# Design review of a minibinder against MhqR

The starting design was an 86-residue minibinder that could not be placed with confidence on its target, the HTH-type transcriptional regulator MhqR. All structures and binding effects described here were computed, and none was measured.

Target sequence: MREPVRYFTDDYLSYLLARASTLVSEQFHARVSAAGLRIPEWRVLATLYDREAMTIGHLAEITLLTQPTLTRVVARLEDCGLVLRRNEPEDRRITRVSITPAGRDKVQPLIERAKAHEAQVLSGYPEAEVETLKAGLREMIARLREGQ

Starting binder sequence: RKFSKEERNEILNRLLLSVEAIKNAFGGEIEERAAKILENLDEVFYGGGSDDDYDEEEAKAELRKAAEFFKDYDPSLAAYLRKLLQ

Computed backbone of the complex, before any changes:
């Protein structure tokens, strides 16, 4: 009896990660919309929520947005009072973005829902396995950035 | 018809997720075309400086283009977009 065919995309890590992320996001995007946010706005606010000011370039990497798109999103969020932009004193080409108290208040309920949603997705897995997976992913990201 | 801010955000959010899926599956020119559709619709919905003031005819035209394009790459999204135009 032959084993079932295992397609390349069933076993290739990059495709597994992309597929899992897409399925999780499909379960969550309606909550983002109901909170009055677009996904790029959610990603920016969630990234800045517990961090100090970040450069536009670094923020683009984490949010997975192109810099032109990110610039429009940040401008809109600033117009709404949810973030602030400041240029570096020594290099005005470098823009840093930070979240405001109003921005934190706006995104906090959605972050709580995102954490609860993740807990449901992972509820069938031992905590040690989840931590091993996350640690492996963080290590892989760090090594790939060093190889740049 | 006129889309509420919540409806416009949901449309753009579904488009963004589809563009990201296309990037992973196809890349290249297909990804660029998908991203341009998203950018154009975002500009129509929000490029005029007011959250509630946008060109309804231009929005409908961009939604028709999106529905036709995504028919081949995200049939579920294309069907959703067509229902919005009914």
């Amino acid at each position: 009896m032959r084993e079932p065919v295992r397609y390349f995309t069933d076993d290739y890590l990059s495709y597994l990660l992309a597929r899992a992320s897409t399925l999780v996001s499909e379960q969550f995007h309606a909550r983002v919309s109901a909170a009055g946010l677009r996904i790029p706005e959610w990603r920016v606010l969630a990234t800045l929520y517990d961090r100090e000011a970040m450069t536009i370039g670094h923020l683009a990497e984490i949010t997975l947005l192109t810099q032109p798109t990110l610039t429009r999103v940040v401008a809109r969020l600033e117009d709404c009072g949810l973030v602030l932009r400041r240029n570096e004193p020594e290099d005005r080409r470098i823009t840093r973005v930070s979240i405001t108290p109003a921005g934190r208040d706006k995104v906090q309920p959605l972050i709580e829902r995102a954490k609860a949603h993740e807990a449901q997705v992972l509820s069938g897995y031992p905590e040690a396995e989840v931590e091993t997976l996350k640690a492996g992913l963080r290590e892989m990201i760090a090594r790939l950035r060093e190889g740049q | 018809r006129k889309f509420s801010k919540e409806e416009r955000n949901e449309i753009l959010n579904r488009l963004l997720l589809s563009v990201e899926a296309i990037k992973n599956a196809f890349g290249g020119e297909i990804e660029e075309r998908a991203a341009k559709i998203l950018e154009n619709l975002d500009e129509v919905f929000y490029g005029g400086g007011s959250d509630d003031d946008y060109d309804e005819e231009e929005a409908k035209a961009e939604l028709r283009k999106a529905a036709e394009f995504f028919k081949d790459y995200d049939p579920s999204l294309a069907a959703y977009l067509r229902k919005l135009l009914q």

Each mutant was made from, and compared with, the best design at that point, called the reference.

## Leu17Ala

Leu17Ala, in the binder's first helix, came out behind in the prediction and was dropped. Neither design had a reliable placement on MhqR, so no contact could explain the cost of shortening the leucine.

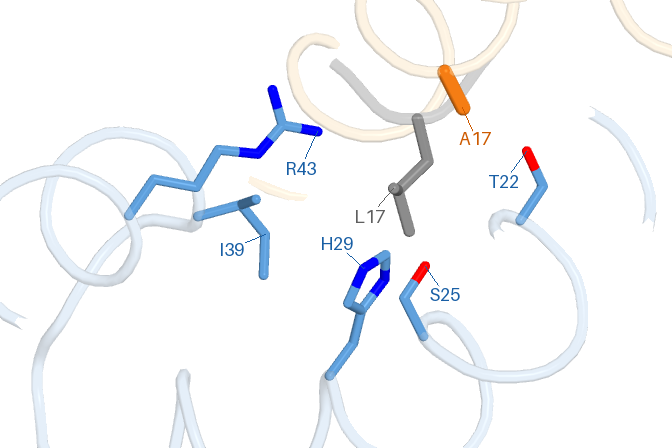
Leu17Ala, with the old side chain in gray, the new one in orange, and target Thr22, Ser25, His29, Ile39 and Arg43 in blue. In every panel, a dashed line is a polar contact in that particular model; the text goes by what most predictions agree on, which may be fewer bonds.

## Leu16Phe

Leu16Phe, also in the first helix, was expected to be a far stronger binder and became the reference. The binder now took up a defined position, with Phe16 against target Ile39, Pro40, Arg43 and Leu65. The aromatic ring probably covered this largely nonpolar patch more fully than leucine could, giving the helix an anchor.

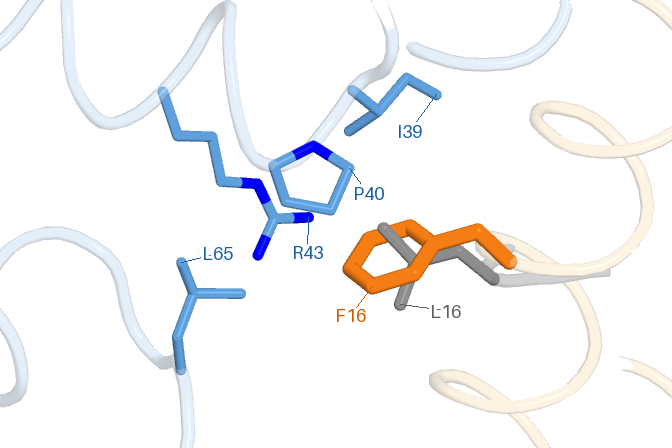
Leu16Phe with target Ile39, Pro40, Arg43 and Leu65.

## Glu6Ile

Glu6Ile, early in the first helix, left the prediction about level and was not kept. Isoleucine rested on target Ala34, as glutamate had, so the more hydrophobic side chain found no new partner. Elsewhere, binder Phe16 lost its contact with target Arg43.

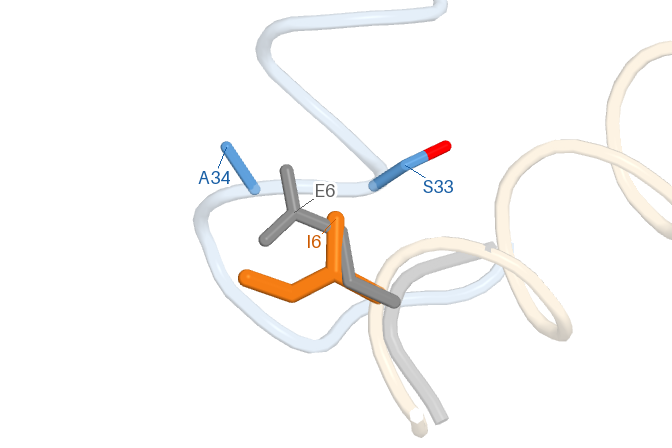
Glu6Ile with target Ser33 and Ala34.

## Ala21Arg

Ala21Arg made little difference to predicted binding, and the reference stood. The alanine, further along the first helix, had no consistent partner, whereas arginine reached target Thr22. Binder Asp42 also gained a salt bridge to target Arg76, while binder Asn9 stopped packing against target Arg38. Together these shifts brought no clear benefit.

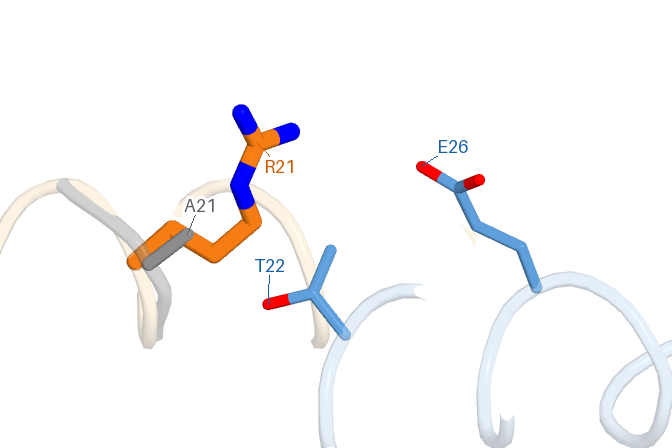
Ala21Arg with target Thr22 and Glu26.

## Tyr46Asp

Tyr46Asp, in the second helix, came out roughly even in the prediction and was set aside. Tyrosine had only grazed target Arg38, while aspartate formed a salt bridge with target Arg76, as did binder Asp42. Binder Asn9 switched from packing against Arg38 to hydrogen bonding with it. The cost of stripping water from the charged groups may have offset the new pairings.

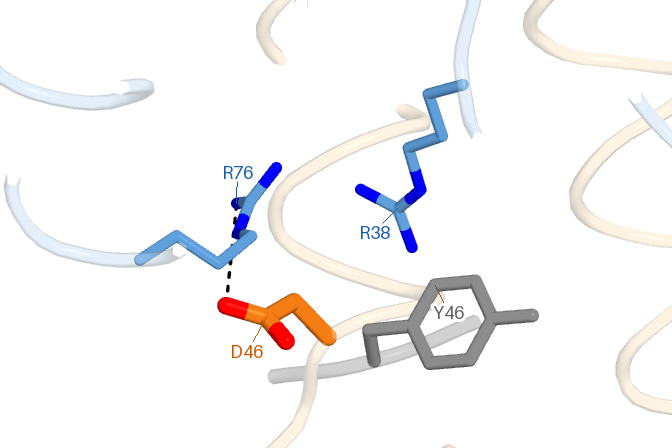
Tyr46Asp with target Arg38 and Arg76.

## Asn9Ile + Glu10Asp

The first-helix pair Asn9Ile + Glu10Asp came out ahead in the prediction, and both replacements joined Phe16 in the reference. Asn9 had leaned on target Arg38, whereas Ile9 lay against target Ser33 and Gly36, small residues that leave room for a branched side chain.

Asp10 kept the glutamate's hydrogen bonds to target His29 and Ser33, apart from a backbone bond to Ser33, and packed against Ser33 instead of Ala30. Binder Leu12 lost touch with target Arg38. A closer fit around Ser33 may explain the gain, but neither replacement was tried alone.

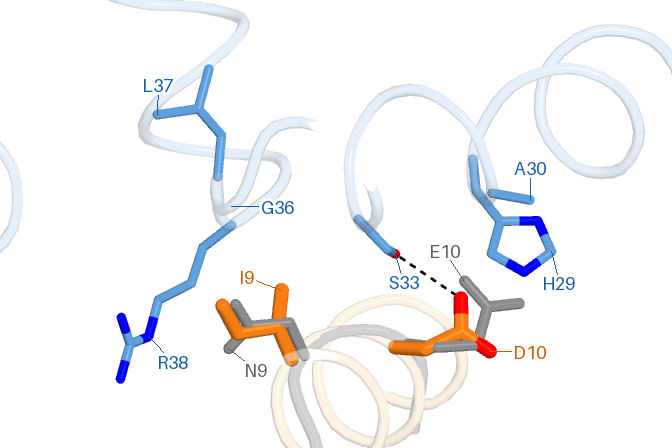
Asn9Ile + Glu10Asp with target His29, Ala30, Ser33, Gly36, Leu37 and Arg38.

## Asn13Val

Asn13Val was expected to be a far weaker binder and was discarded. From the first helix, Asn13 had hydrogen bonded to target Ser33 and to the backbone of Leu37 and Ile39, while packing against Arg38 and Ile39. With valine, the binder could no longer be placed reliably. An amide can both donate and accept hydrogen bonds and valine's side chain can do neither, which probably accounts for the loss.

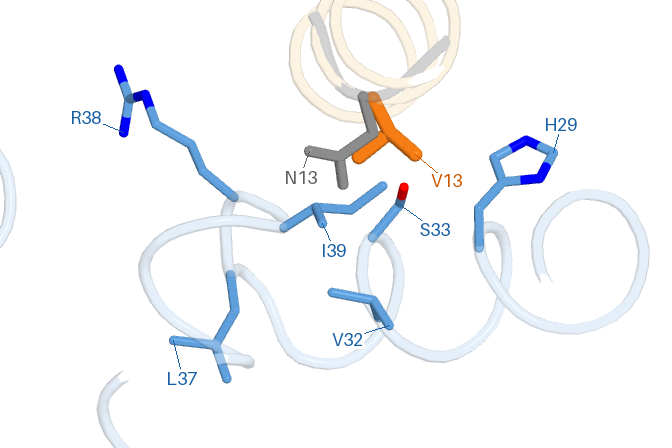
Asn13Val laid onto the reference's pose, with target His29, Val32, Ser33, Leu37, Arg38 and Ile39.

## Ile9Asp

Ile9Asp fell behind in the prediction, so isoleucine stayed. Aspartate left target Ser33 and Gly36 for Arg38, the residue that asparagine had contacted, and formed no salt bridge there. Binder Asp10 gained a backbone hydrogen bond to Ser33, but that did not compensate. The similar behavior of both polar residues suggested that position 9 is better used for nonpolar packing.

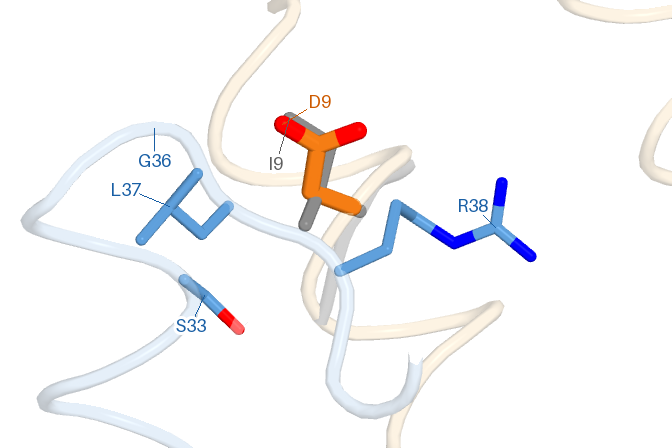
Ile9Asp with target Ser33, Gly36, Leu37 and Arg38.

## Phe16Arg + Tyr46Val

Phe16Arg + Tyr46Val came out far behind in the prediction, and neither replacement was kept. In the reference, Phe16 covered target Ile39, Pro40, Arg43 and Leu65, and Tyr46 lay against target Arg38. The mutant had no dependable binding position. Putting a positive charge on a nonpolar patch beside Arg43 is a plausible cause, although its effect could not be separated from that of the valine.

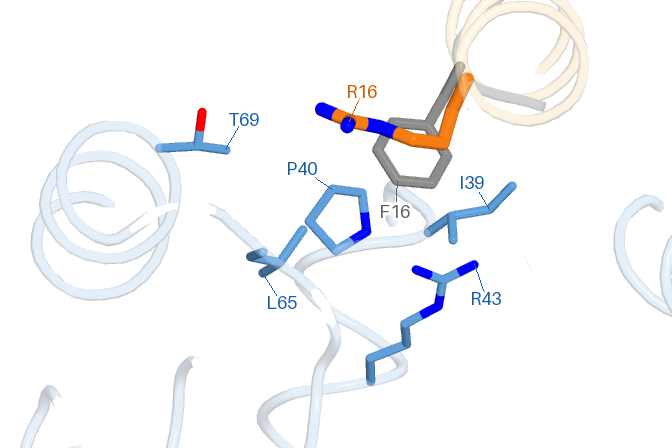
Phe16Arg with target Ile39, Pro40, Arg43, Leu65 and Thr69.

## Leu17Ala in a new background

Leu17Ala, made this time in the updated reference, was again expected to be a weaker binder and was dropped. Leucine had spanned target Ser25, His29 and Ile39, while alanine only brushed His29. Binder Glu6 also lost its contact with target Ala34, and binder Asp10 lost its hydrogen bond to His29 and its packing against Ser33. The bulk of Leu17 therefore seemed to help seat the whole first helix.

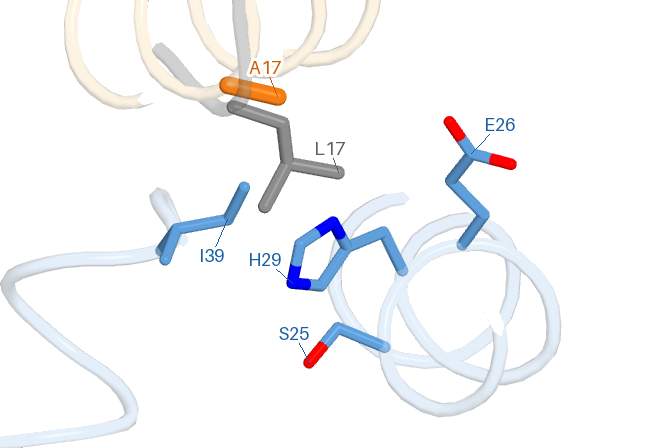
Leu17Ala with target Ser25, Glu26, His29 and Ile39.

## Glu6Ile in a new background

Glu6Ile, now alongside binder Ile9 and Asp10, came out ahead in the prediction and entered the reference. Glutamate had touched only target Ala34, while isoleucine reached Ser33 as well. Earlier, the same replacement had missed Ser33 and changed little. The new neighbors one helical turn away may have positioned it more favorably, so a neutral replacement can be worth retrying after its surroundings change.

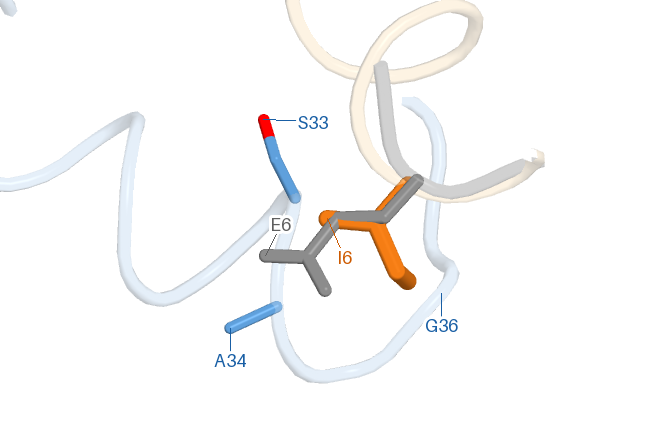
Glu6Ile with target Ser33, Ala34 and Gly36.

## Tyr46Phe

Tyr46Phe was expected to be a stronger binder and was carried forward. Both rings made only glancing contact with target Arg38, so the contacts did not explain why removing the hydroxyl from this second-helix residue helped.

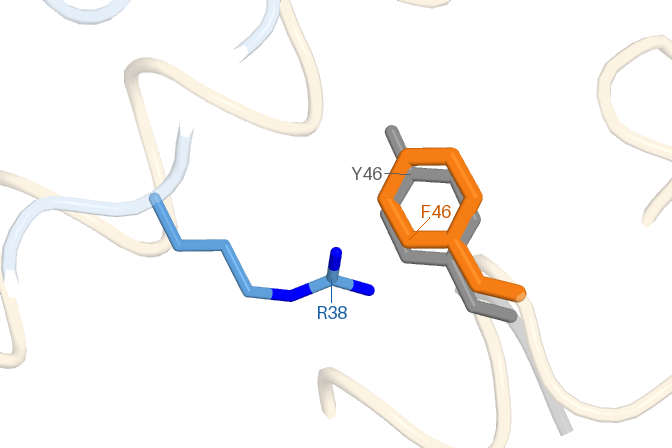
Tyr46Phe with target Arg38.

## Gly28Pro

With Gly28Pro, in the second helix, the prediction was essentially unchanged, and glycine was retained. Neither residue engaged the target consistently. Proline restricts the backbone much more than glycine does, but that brought no evident benefit or penalty here.

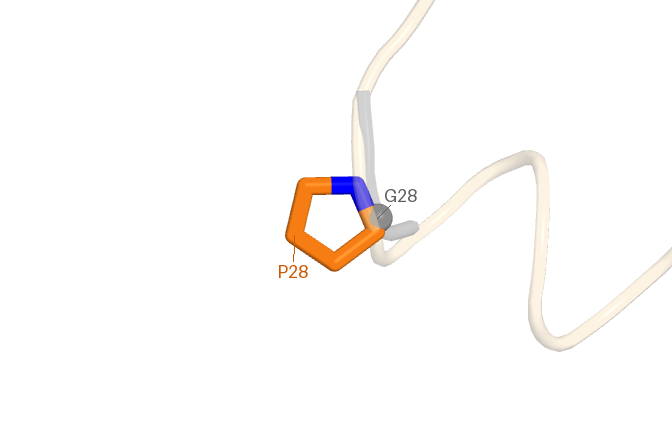
Gly28Pro, with no target residue close enough to be drawn.

## Asp42Gln

Asp42Gln finished far behind in the prediction and was rejected. From the second helix, aspartate had formed salt bridges with target Arg38 and Arg76. With neutral glutamine, the binder's placement became uncertain. A negative charge at this pair of arginines probably held the second helix in position, although glutamine's extra length may also have mattered.

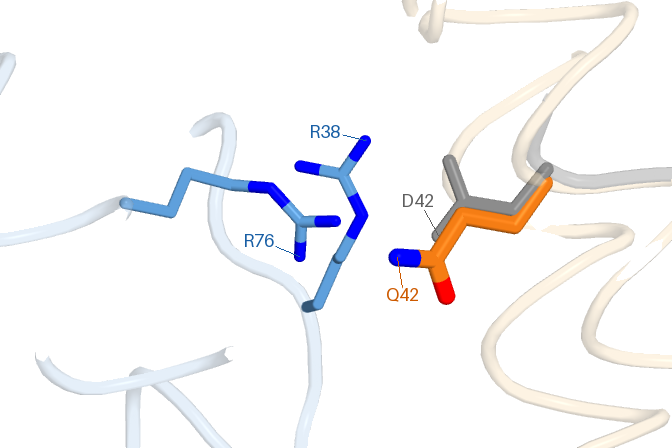
Asp42Gln laid onto the reference's pose, with target Arg38 and Arg76.

## Leu15Met

Leu15Met was expected to bind about as well as the reference and was not adopted. Although next to binder Phe16 in sequence, neither side chain made lasting contact with MhqR. Successive residues in a helix point in different directions, which may be why this conservative swap mattered so little.

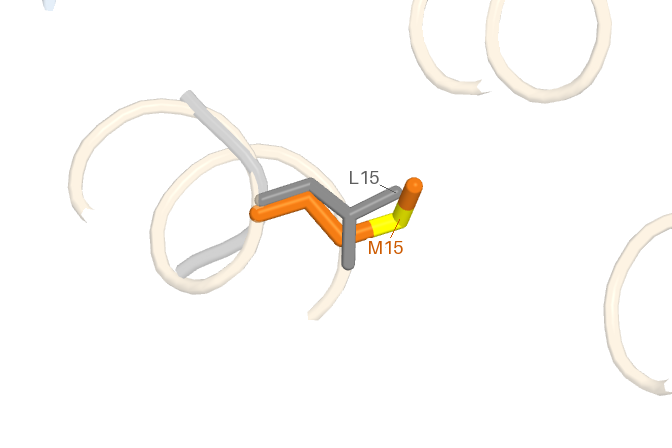
Leu15Met, with no target residue near enough to show.

## Ala21Arg in a new background

Ala21Arg came out behind in the prediction this time, and alanine remained. Alanine still had no regular partner, and arginine now only skimmed target Thr22. Binder Phe46 gained packing against target Arg38, but binder Asp10 lost its hydrogen bond to target His29. Arginine had offered no net benefit before, and here it may have disturbed the seating of the first helix.

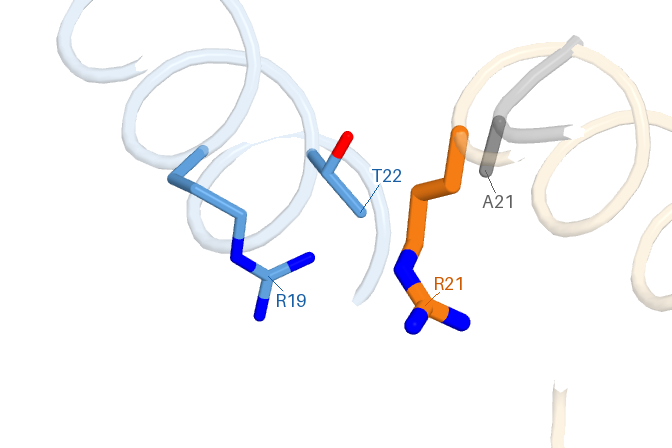
Ala21Arg with target Arg19 and Thr22.

## The final design

The best design carried Glu6Ile + Asn9Ile + Glu10Asp + Leu16Phe + Tyr46Phe. It was expected to be a far stronger binder than the starting design, and its interface was predicted with confidence.

Final binder sequence: RKFSKIERIDILNRLFLSVEAIKNAFGGEIEERAAKILENLDEVFFGGGSDDDYDEEEAKAELRKAAEFFKDYDPSLAAYLRKLLQ

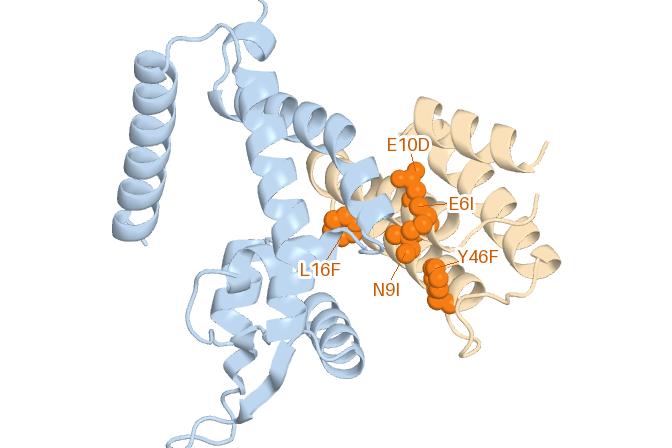
The final complex, with the target in pale blue, the binder in pale orange and the side chains that differ from the start as orange spheres.

## What MhqR wants from a binder

On the binder's first helix, the predictions favored hydrophobic packing around a polar center. That meant an aromatic ring at position 16 for target Ile39, Pro40, Arg43 and Leu65, and leucine's bulk at 17 for target Ser25, His29 and Ile39. At the center, asparagine at 13 supplied hydrogen bonds to target Ser33 and the backbone of Leu37 and Ile39. Isoleucine at 9 and aspartate at 10 were favored as a pair around target His29, Ser33 and Gly36. Isoleucine at 6, over target Ala34, helped only once that pair was present.

On the second helix, the predictions favored a negative charge at 42 for target Arg38 and Arg76, and phenylalanine over tyrosine at 46. In the final model, binder Glu20 and Glu39 also formed salt bridges with target Arg43 and Arg72, respectively, and binder Arg14 rested on target His29, but these positions were never varied.

The replacements to avoid, according to the predictions, were those that removed hydrogen bonding at binder position 13, neutralized 42, shrank 17 or put aspartate at 9. Arginine at 16 was suspect, though tried only together with valine at 46. Changes at 15, 21 and 28, where the original residues had no steady hold on the target, brought no predicted gain.